# Changing a nanobody's interface with a bacterial YCII-related domain-containing protein

Target, a YCII-related domain-containing protein: MKFVCLGYIDASMWESLPKEEAEKAMEECMAYDNELRKGGNFAGGGALDAPQNGVTLRHQAGQVRVTDGPYTETKEQIGGILLLEARDLNHAIQLMTKHPGVRMGPFEIRPADEAMNLQILEISERLAKETNEI

Starting nanobody, numbered sequentially along the chain: EVQLVESGGGLVQPGGSLRLSCAASGRTSSVYKYGWFRQAPGKGRELVASILTKNDKTYYPDSVEGRFTISRDNAKRMVYLQMNSLRAEDTAVYYCAAKESSSIWGLFDYWGQGTQVTVSS

Structure prediction before any mutation:
Amino acid sequence: MKFVCLGYIDASMWESLPKEEAEKAMEECMAYDNELRKGGNFAGGGALDAPQNGVTLRHQAGQVRVTDGPYTETKEQIGGILLLEARDLNHAIQLMTKHPGVRMGPFEIRPADEAMNLQILEISERLAKETNEI
Amino acid sequence: EVQLVESGGGLVQPGGSLRLSCAASGRTSSVYKYGWFRQAPGKGRELVASILTKNDKTYYPDSVEGRFTISRDNAKRMVYLQMNSLRAEDTAVYYCAAKESSSIWGLFDYWGQGTQVTVSS
């Protein structure tokens, strides 16, 4: 089963760390990601840029508007995403409680909607075949 | 290659005010954020104010919010910390710092030598 893990960080707390401690914490996280890869539990992921380098799209008054920055400004912002392969939610929790990143901020673990994802794939394959018809 | 020199520290009574200054030189056009940190003896360092160079947006932790104000004079390449309603727990060495990276994972790369602030009767 697939799970989305959203890693949050408080940038001000992170910035208060001595450089060597911050670098070591990042290395520990990468080492654990490698352990997840070896176990077949890592399906993808990556770090995100600062929230202010993003944009938000929103439909308003009959059109899509683009605004700079994140949808919501909060003290803790998403710093990274991890796509996890686990047997069930309890297994996902067991794997992620060991992730060193939990000490830097909370992780939100959400199961993928696998039934909906299967339907989405089937619909997408059907529509792709239809666009190839004259 | 940003150099930072703090000044304005000293002895002040509880309830008093003090203004710290930070002179920035070198490649200051590359700076994304300036910050003021403090470190009391036997404690870790703590961010007490920051300011973004793009839009002057500020941040303060709860411990100093409403009492401390960070500001900049871009023409003079100065960063200031106005400290009001000072308390004994504000006693620390205060450091000016500059961060070049806009990444949420980026750290402050440049630091001044620090200036002592002592709040005592």

The structures and outcomes below are computed predictions of the interface, not laboratory measurements.

## 1. Position 103

In the nanobody's CDR3, S103 only grazes target D49 and A50. What does S to K at position 103 do?

Prediction: The variant is predicted to bind worse. Lysine could in principle pair with D49, but no reliable pose emerges to show it. The starting design remains the baseline.

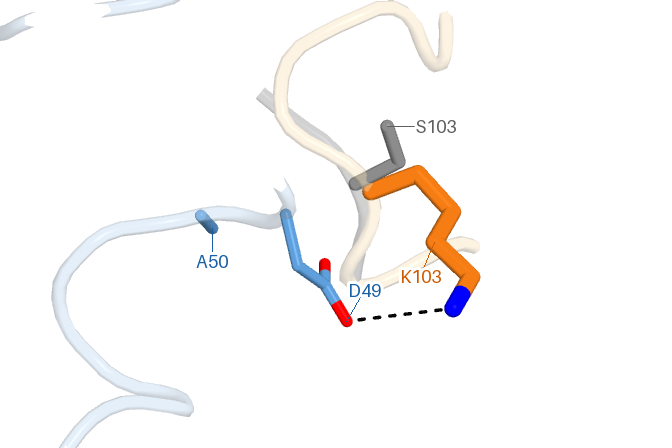
S to K at position 103 beside target D49 and A50, with the old side chain gray, the new one orange and target residues blue. Dashes in these pictures mark polar contacts in a single prediction; the description keeps to bonds found in a majority of the models.

## 2. Position 102

CDR3 residue S102 hydrogen bonds to target N53. How does S to D at position 102 fare?

Prediction: The modelled interface deteriorates, and the nanobody's placement becomes uncertain. The change swaps a neutral hydroxyl for a negative charge, but the contacts do not explain the result. The baseline stays.

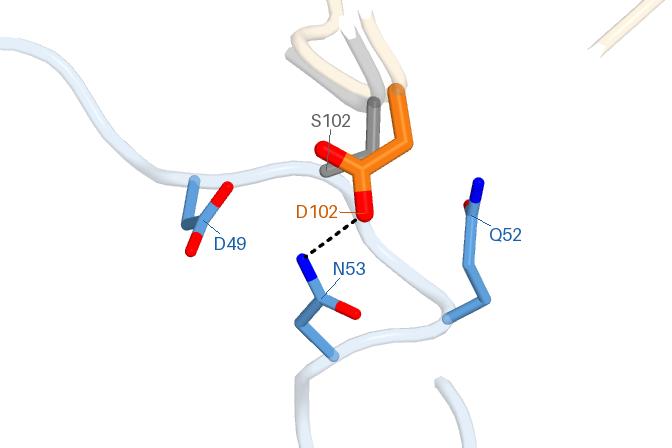
S to D at position 102, with target D49, Q52 and N53.

## 3. Positions 102 and 108

S102 bonds to target N53, while F108, also in CDR3, packs against target E15. What happens with S to D at position 102 plus F to I at position 108?

Prediction: The pair is predicted to improve binding and becomes the baseline. D102 makes a backbone hydrogen bond with target Q52, and I108 both packs against E15 and bonds to it backbone to backbone. The nanobody's L107 gains contact with E15 and its W111 with target S16, while its Y59 leaves target S12.

Only isoleucine separates this variant from variant 2, so it makes the difference when D102 is present. Its smaller side chain may let the backbones approach.

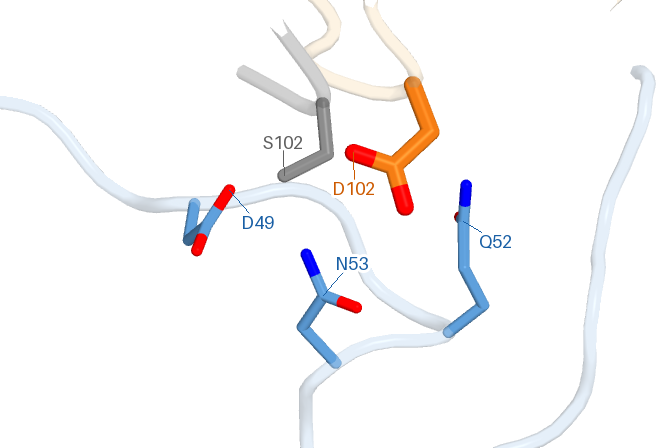
S to D at position 102, with target D49, Q52 and N53.

## 4. Position 103

In this baseline, S103 makes only glancing contact with target D49. What does S to K at position 103 do here?

Prediction: The modelled interaction gets stronger, and K103 is carried forward. It packs against D49 and forms a salt bridge with it. The nanobody's I104 gains target D49 and Q77, while its W105 loses target A47. The same change scores worse in variant 1, so the charge pairing probably depends on how the earlier two changes seat the loop.

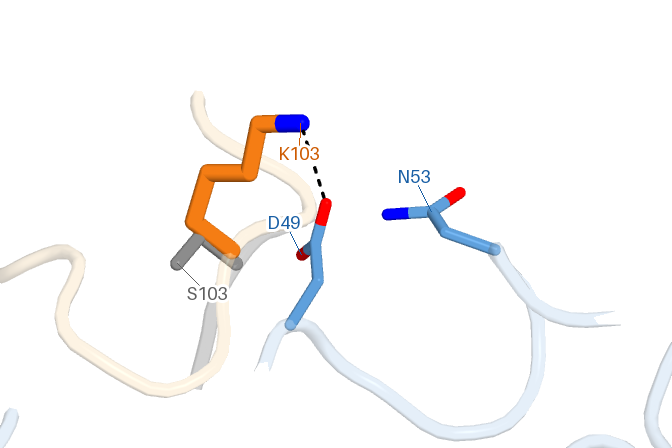
S to K at position 103, with target D49 and N53.

## 5. Positions 104 and 108

CDR3 residue I104 packs against target I9, D49, A50 and Q77, and I108 holds target E15. What follows from I to V at position 104 with I to R at position 108?

Prediction: The variant is far inferior by the score and has no dependable pose. Valine may fill too little space, or the long, charged arginine may fit poorly; their effects cannot be separated. Neither is kept.

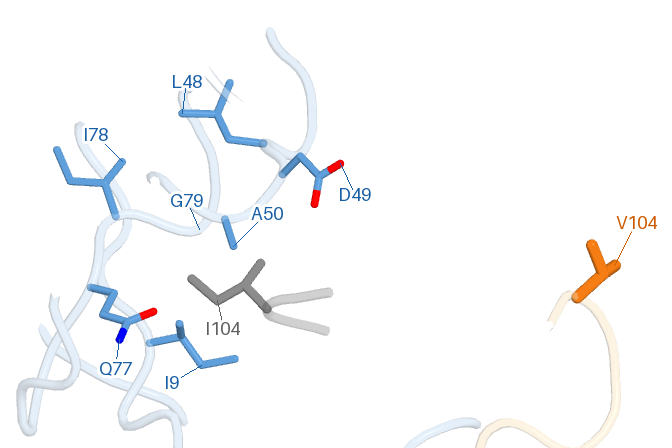
I to V at position 104, overlaid on the baseline pose, with target I9, D49, A50 and Q77.

## 6. Position 33

K33 in CDR1 forms salt bridges with target E15 and E73. What is the effect of K to H at position 33?

Prediction: The change is predicted to impair binding severely, leaving the complex ill-defined. Histidine is shorter and mostly uncharged at neutral pH, so it probably cannot link these glutamates. K33 stays.

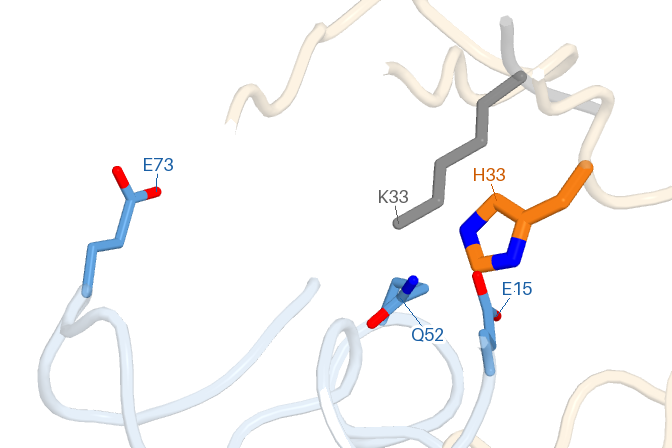
K to H at position 33, with target E15, Q52 and E73.

## 7. Position 107

CDR3 residue L107 lies against target W14, E15, K19 and A22, all in helices. How does L to F at position 107 fare?

Prediction: The modelled interface deteriorates sharply, with no trustworthy arrangement of the chains. Phenylalanine is also hydrophobic, so its larger, flat ring may simply be a poor shape for this spot. The baseline keeps leucine.

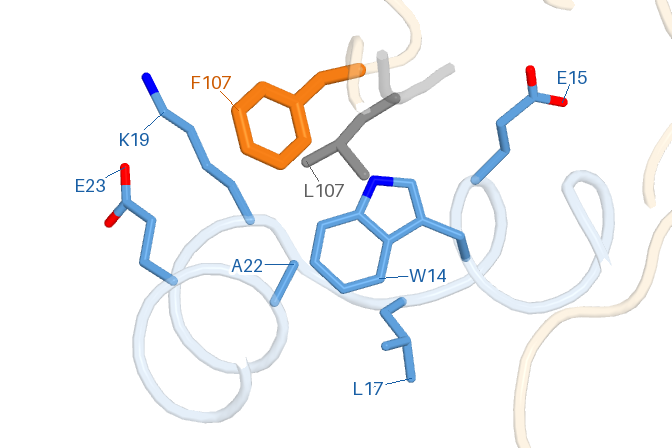
L to F at position 107, with target W14, E15, K19 and A22.

## 8. Positions 104 and 105

Next to I104 and its patch around target I9, the nanobody's W105 packs against target I9, W14, M26, G79 and M104. It also makes hydrogen bonds involving the backbone with W14 and G79. What do I to P at position 104 and W to L at position 105 do together?

Prediction: The variant is predicted to bind much worse, and its pose is unresolved. Proline restricts the backbone, while leucine lacks tryptophan's broad ring and its hydrogen bond donor. Either could be responsible, and both are dropped.

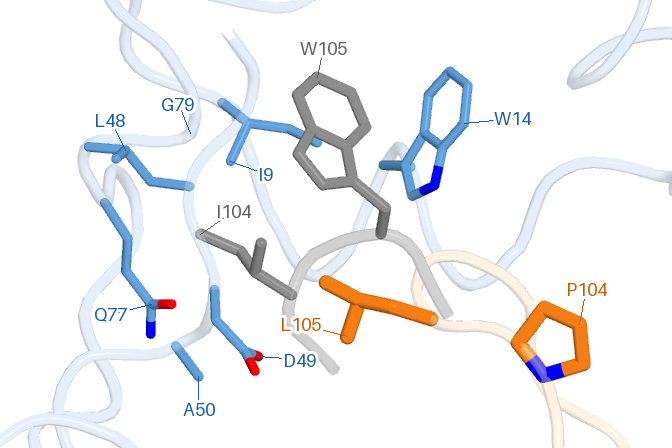
I to P at position 104 and W to L at position 105, overlaid on the baseline pose, with target I9, W14, D49 and G79.

## 9. Position 108

I108 meets target E15 through both packing and a backbone hydrogen bond. What happens with I to V at position 108?

Prediction: The modelled interaction gets much weaker, and no convincing pose remains. Valine is just one carbon smaller, which suggests a close fit, though the contacts do not account for so large an effect. I108 stays.

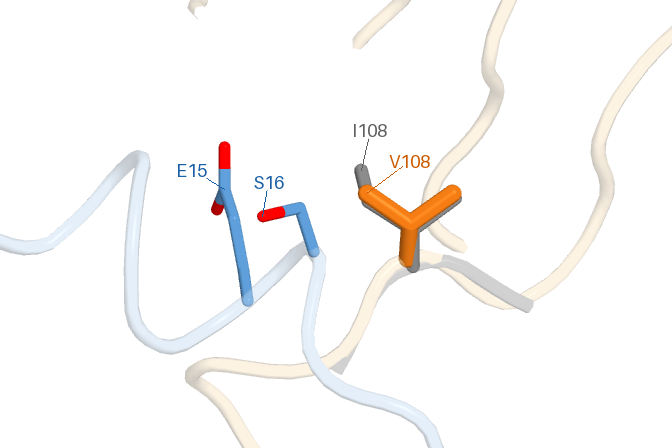
I to V at position 108, overlaid on the baseline pose, with target E15 and S16.

## 10. Positions 105 and 107

The nanobody's W105 and L107 both touch target W14, with W105 extending to M26 and G79, and L107 to K19 and A22. What comes of W to F at position 105 plus L to K at position 107?

Prediction: The pair is predicted to impair binding greatly, and the nanobody cannot be placed with confidence. Phenylalanine lacks the ring NH, and lysine would bring a positive charge near target K19, but neither change is tested alone. The baseline stands.

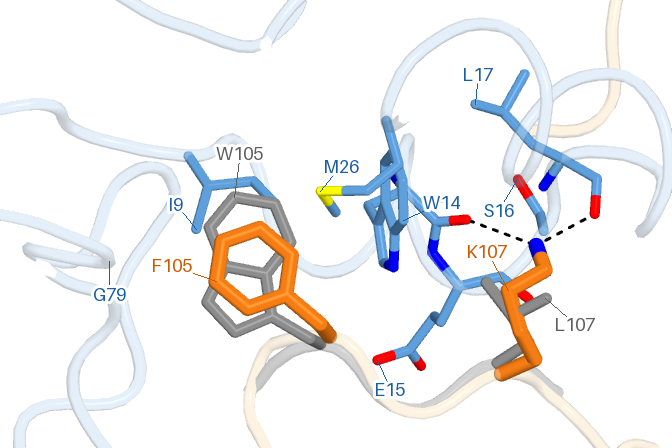
W to F at position 105 and L to K at position 107, with target I9, W14, E15, M26 and G79.

## 11. Position 104

I104 rests on target I9, D49, A50 and Q77. What does I to L at position 104 do?

Prediction: The modelled interface improves, making this the baseline. L104 trades Q77 for target A11 and adds a backbone hydrogen bond with D49. Neighbouring W105 regains target A47 and bonds to the backbone of target L48, but loses target M104. K103 keeps its salt bridge to D49, though not its packing.

Leucine has the same size and hydrophobicity as isoleucine but branches farther from the backbone, which may let the loop settle more closely.

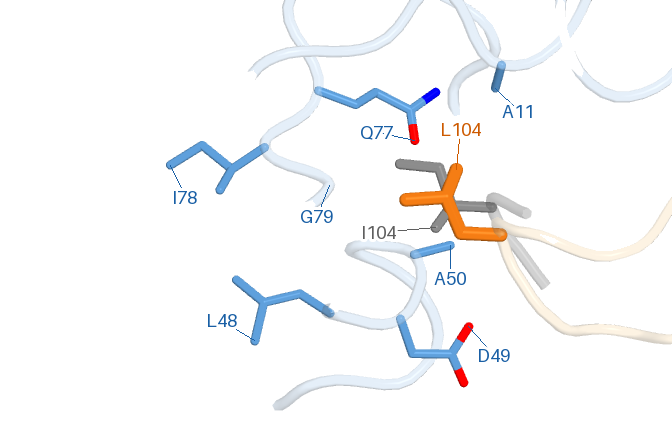
I to L at position 104, with target A11, L48, D49, A50 and Q77.

## 12. Position 52

L52 in CDR2 packs against Y71 in a target loop. How does L to Y at position 52 fare?

Prediction: The variant is predicted to bind far worse, with no settled pose. Two tyrosines can stack, but there may be too little room for another ring here. L52 is retained.

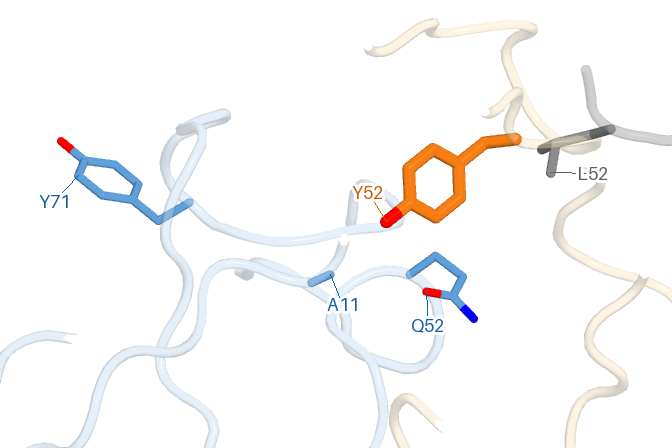
L to Y at position 52, with target A11, Q52 and Y71.

## 13. Position 59

CDR2 residue Y59 packs against target Y71 and E73. What follows from Y to N at position 59?

Prediction: The modelled interaction gets weaker, so Y59 stays. N59 makes no lasting contact with the target. The nanobody's L52 and K57 lose Y71 and its K33 loses E73, although its D62 gains a salt bridge with target K75. The tyrosine ring probably helps hold this whole target loop against the nanobody.

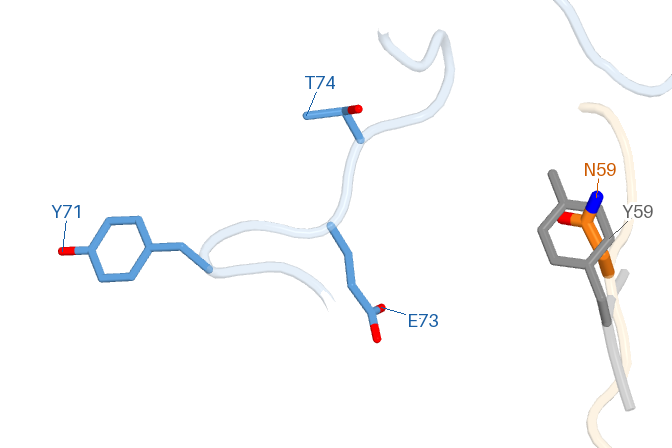
Y to N at position 59, with target Y71, E73 and T74.

## 14. Position 107

L107 covers target W14, E15, K19 and A22. What is the effect of L to A at position 107?

Prediction: By the score, the variant is far inferior, and its pose is unreliable. A lone methyl group probably leaves this surface uncovered. Together with variant 7, this suggests a need for a medium-sized side chain. The baseline is unchanged.

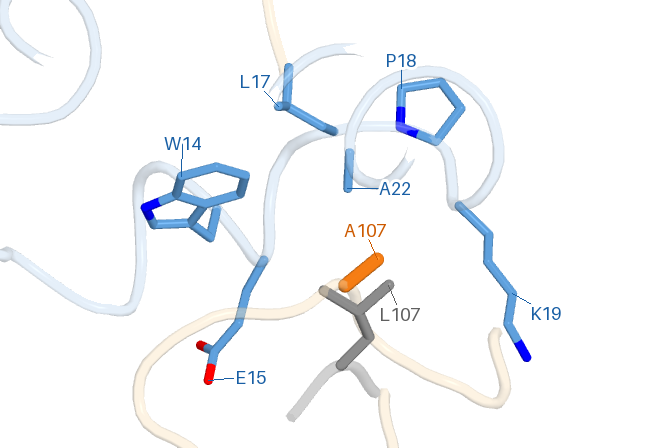
L to A at position 107, with target W14, E15, K19 and A22.

## 15. Positions 33 and 99

The nanobody's K33 pairs with target E15 and E73, and K99 in CDR3 also pairs with E15. What happens with K to N at position 33 and K to Y at position 99?

Prediction: The modelled interface deteriorates heavily, and no clear binding mode is found. Losing both positive charges beside E15 is a likely cause, although the share due to position 99 is unknown. Both lysines stay.

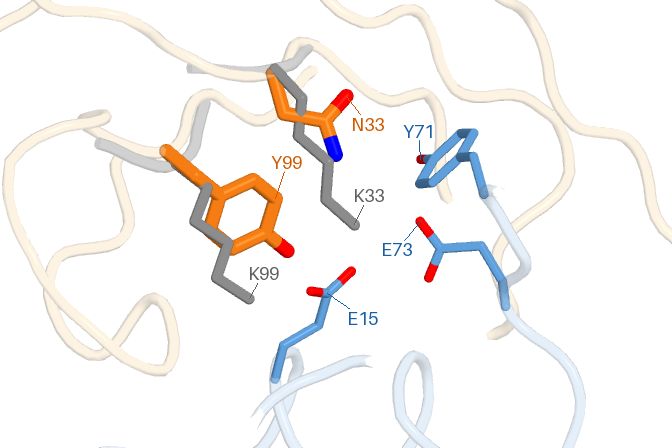
K to N at position 33 and K to Y at position 99, overlaid on the baseline pose, with target E15, Y71 and E73.

## 16. Position 104

L104 packs against target I9, A11, D49 and A50 and has a backbone hydrogen bond with D49. What does L to N at position 104 do?

Prediction: The variant is predicted to bind much worse, and its docking is uncertain. Asparagine resembles leucine in outline but is polar, so it probably suits I9 and the alanines poorly. L104 remains.

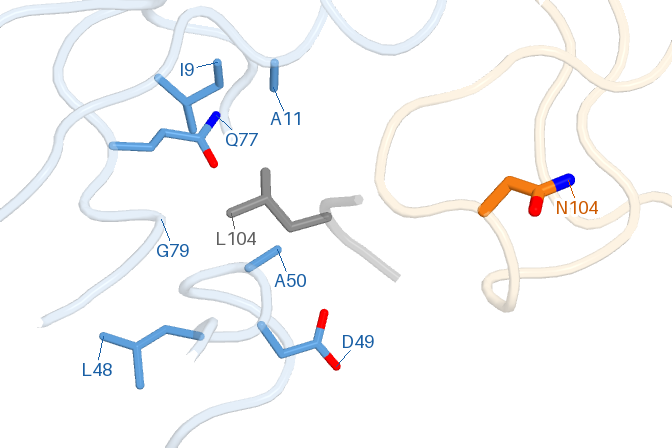
L to N at position 104, overlaid on the baseline pose, with target I9, A11, D49 and A50.

## 17. Position 107

L107 sits on the target's helical surface at W14, E15, K19 and A22. How does L to P at position 107 fare?

Prediction: The modelled interaction gets far weaker, without a credible pose. Proline has less reach and may distort the backbone next to I108. Leucine is kept.

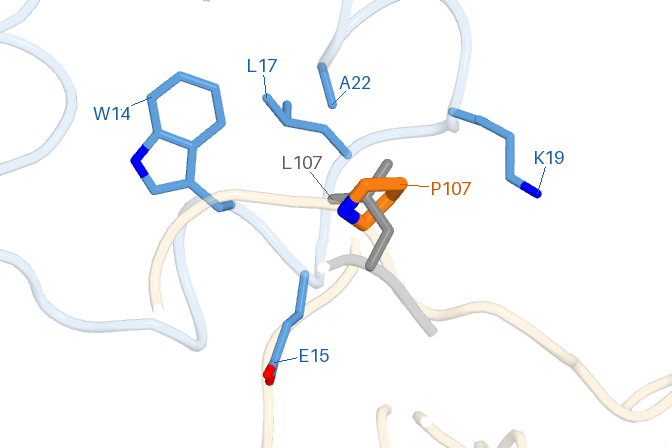
L to P at position 107, with target W14, E15, K19 and A22.

## 18. Position 108

I108 packs against target E15 and shares a backbone hydrogen bond with it. What comes of I to F at position 108, which restores the starting residue?

Prediction: The change is predicted to impair binding substantially, so I108 stays. F108 still packs against E15, but the hydrogen bond disappears. The nanobody's K33 loses target E73, and its L52 and K57 lose target Y71. Contacts from the starting design return: L47 with target S16, Y59 with target S12 and W105 with target M104. The ring seems to shift the whole nanobody back toward its original seating.

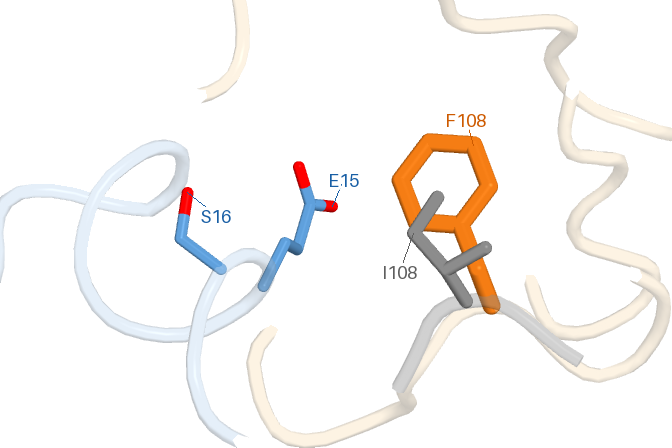
I to F at position 108, with target E15 and S16.

## The final design

Variant 11 is the best overall and is predicted to bind far better than the start, with a confidently modelled interface. It carries D102, K103, L104 and I108, all in CDR3.

Final sequence: EVQLVESGGGLVQPGGSLRLSCAASGRTSSVYKYGWFRQAPGKGRELVASILTKNDKTYYPDSVEGRFTISRDNAKRMVYLQMNSLRAEDTAVYYCAAKESDKLWGLIDYWGQGTQVTVSS

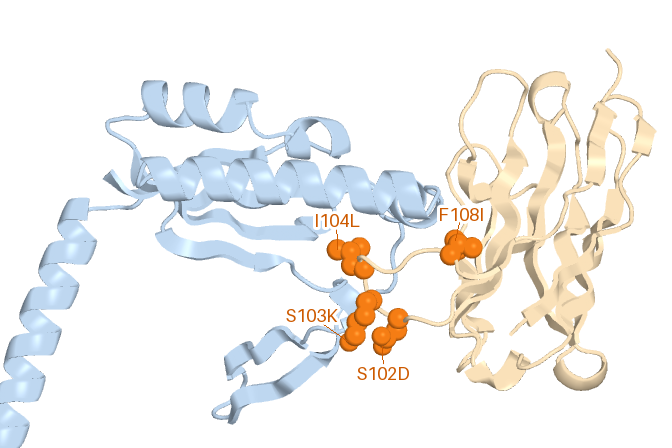
The final complex, with the target pale blue, the nanobody pale orange and the side chains that differ from the start as orange spheres.

## What this target wants

The predictions favor a closely fitted, hydrophobic CDR3. Leucine suits position 104, against target I9, A11 and A50, and position 107, against W14, K19 and A22. Isoleucine suits position 108, where the backbone bonds to E15. W105 spans target I9, W14, M26 and G79 and looks worth keeping, although it is only ever replaced alongside another change.

Around this core, the predictions favor positive charges facing the target's acidic residues: K33 for E15 and E73, K99 for E15, and K103 for D49. K103 helps only in the design with D102 and I108, and D102 shows no benefit alone. In CDR2, the leucine at 52 and the tyrosine at 59 support the contact with target Y71.

The predictions argue against removing the charge at 33, adding a ring at 52, losing the ring at 59 or placing a polar residue at 104. They also disfavor smaller or aromatic side chains at 107 and 108, where even a modest change in shape carries a large predicted cost.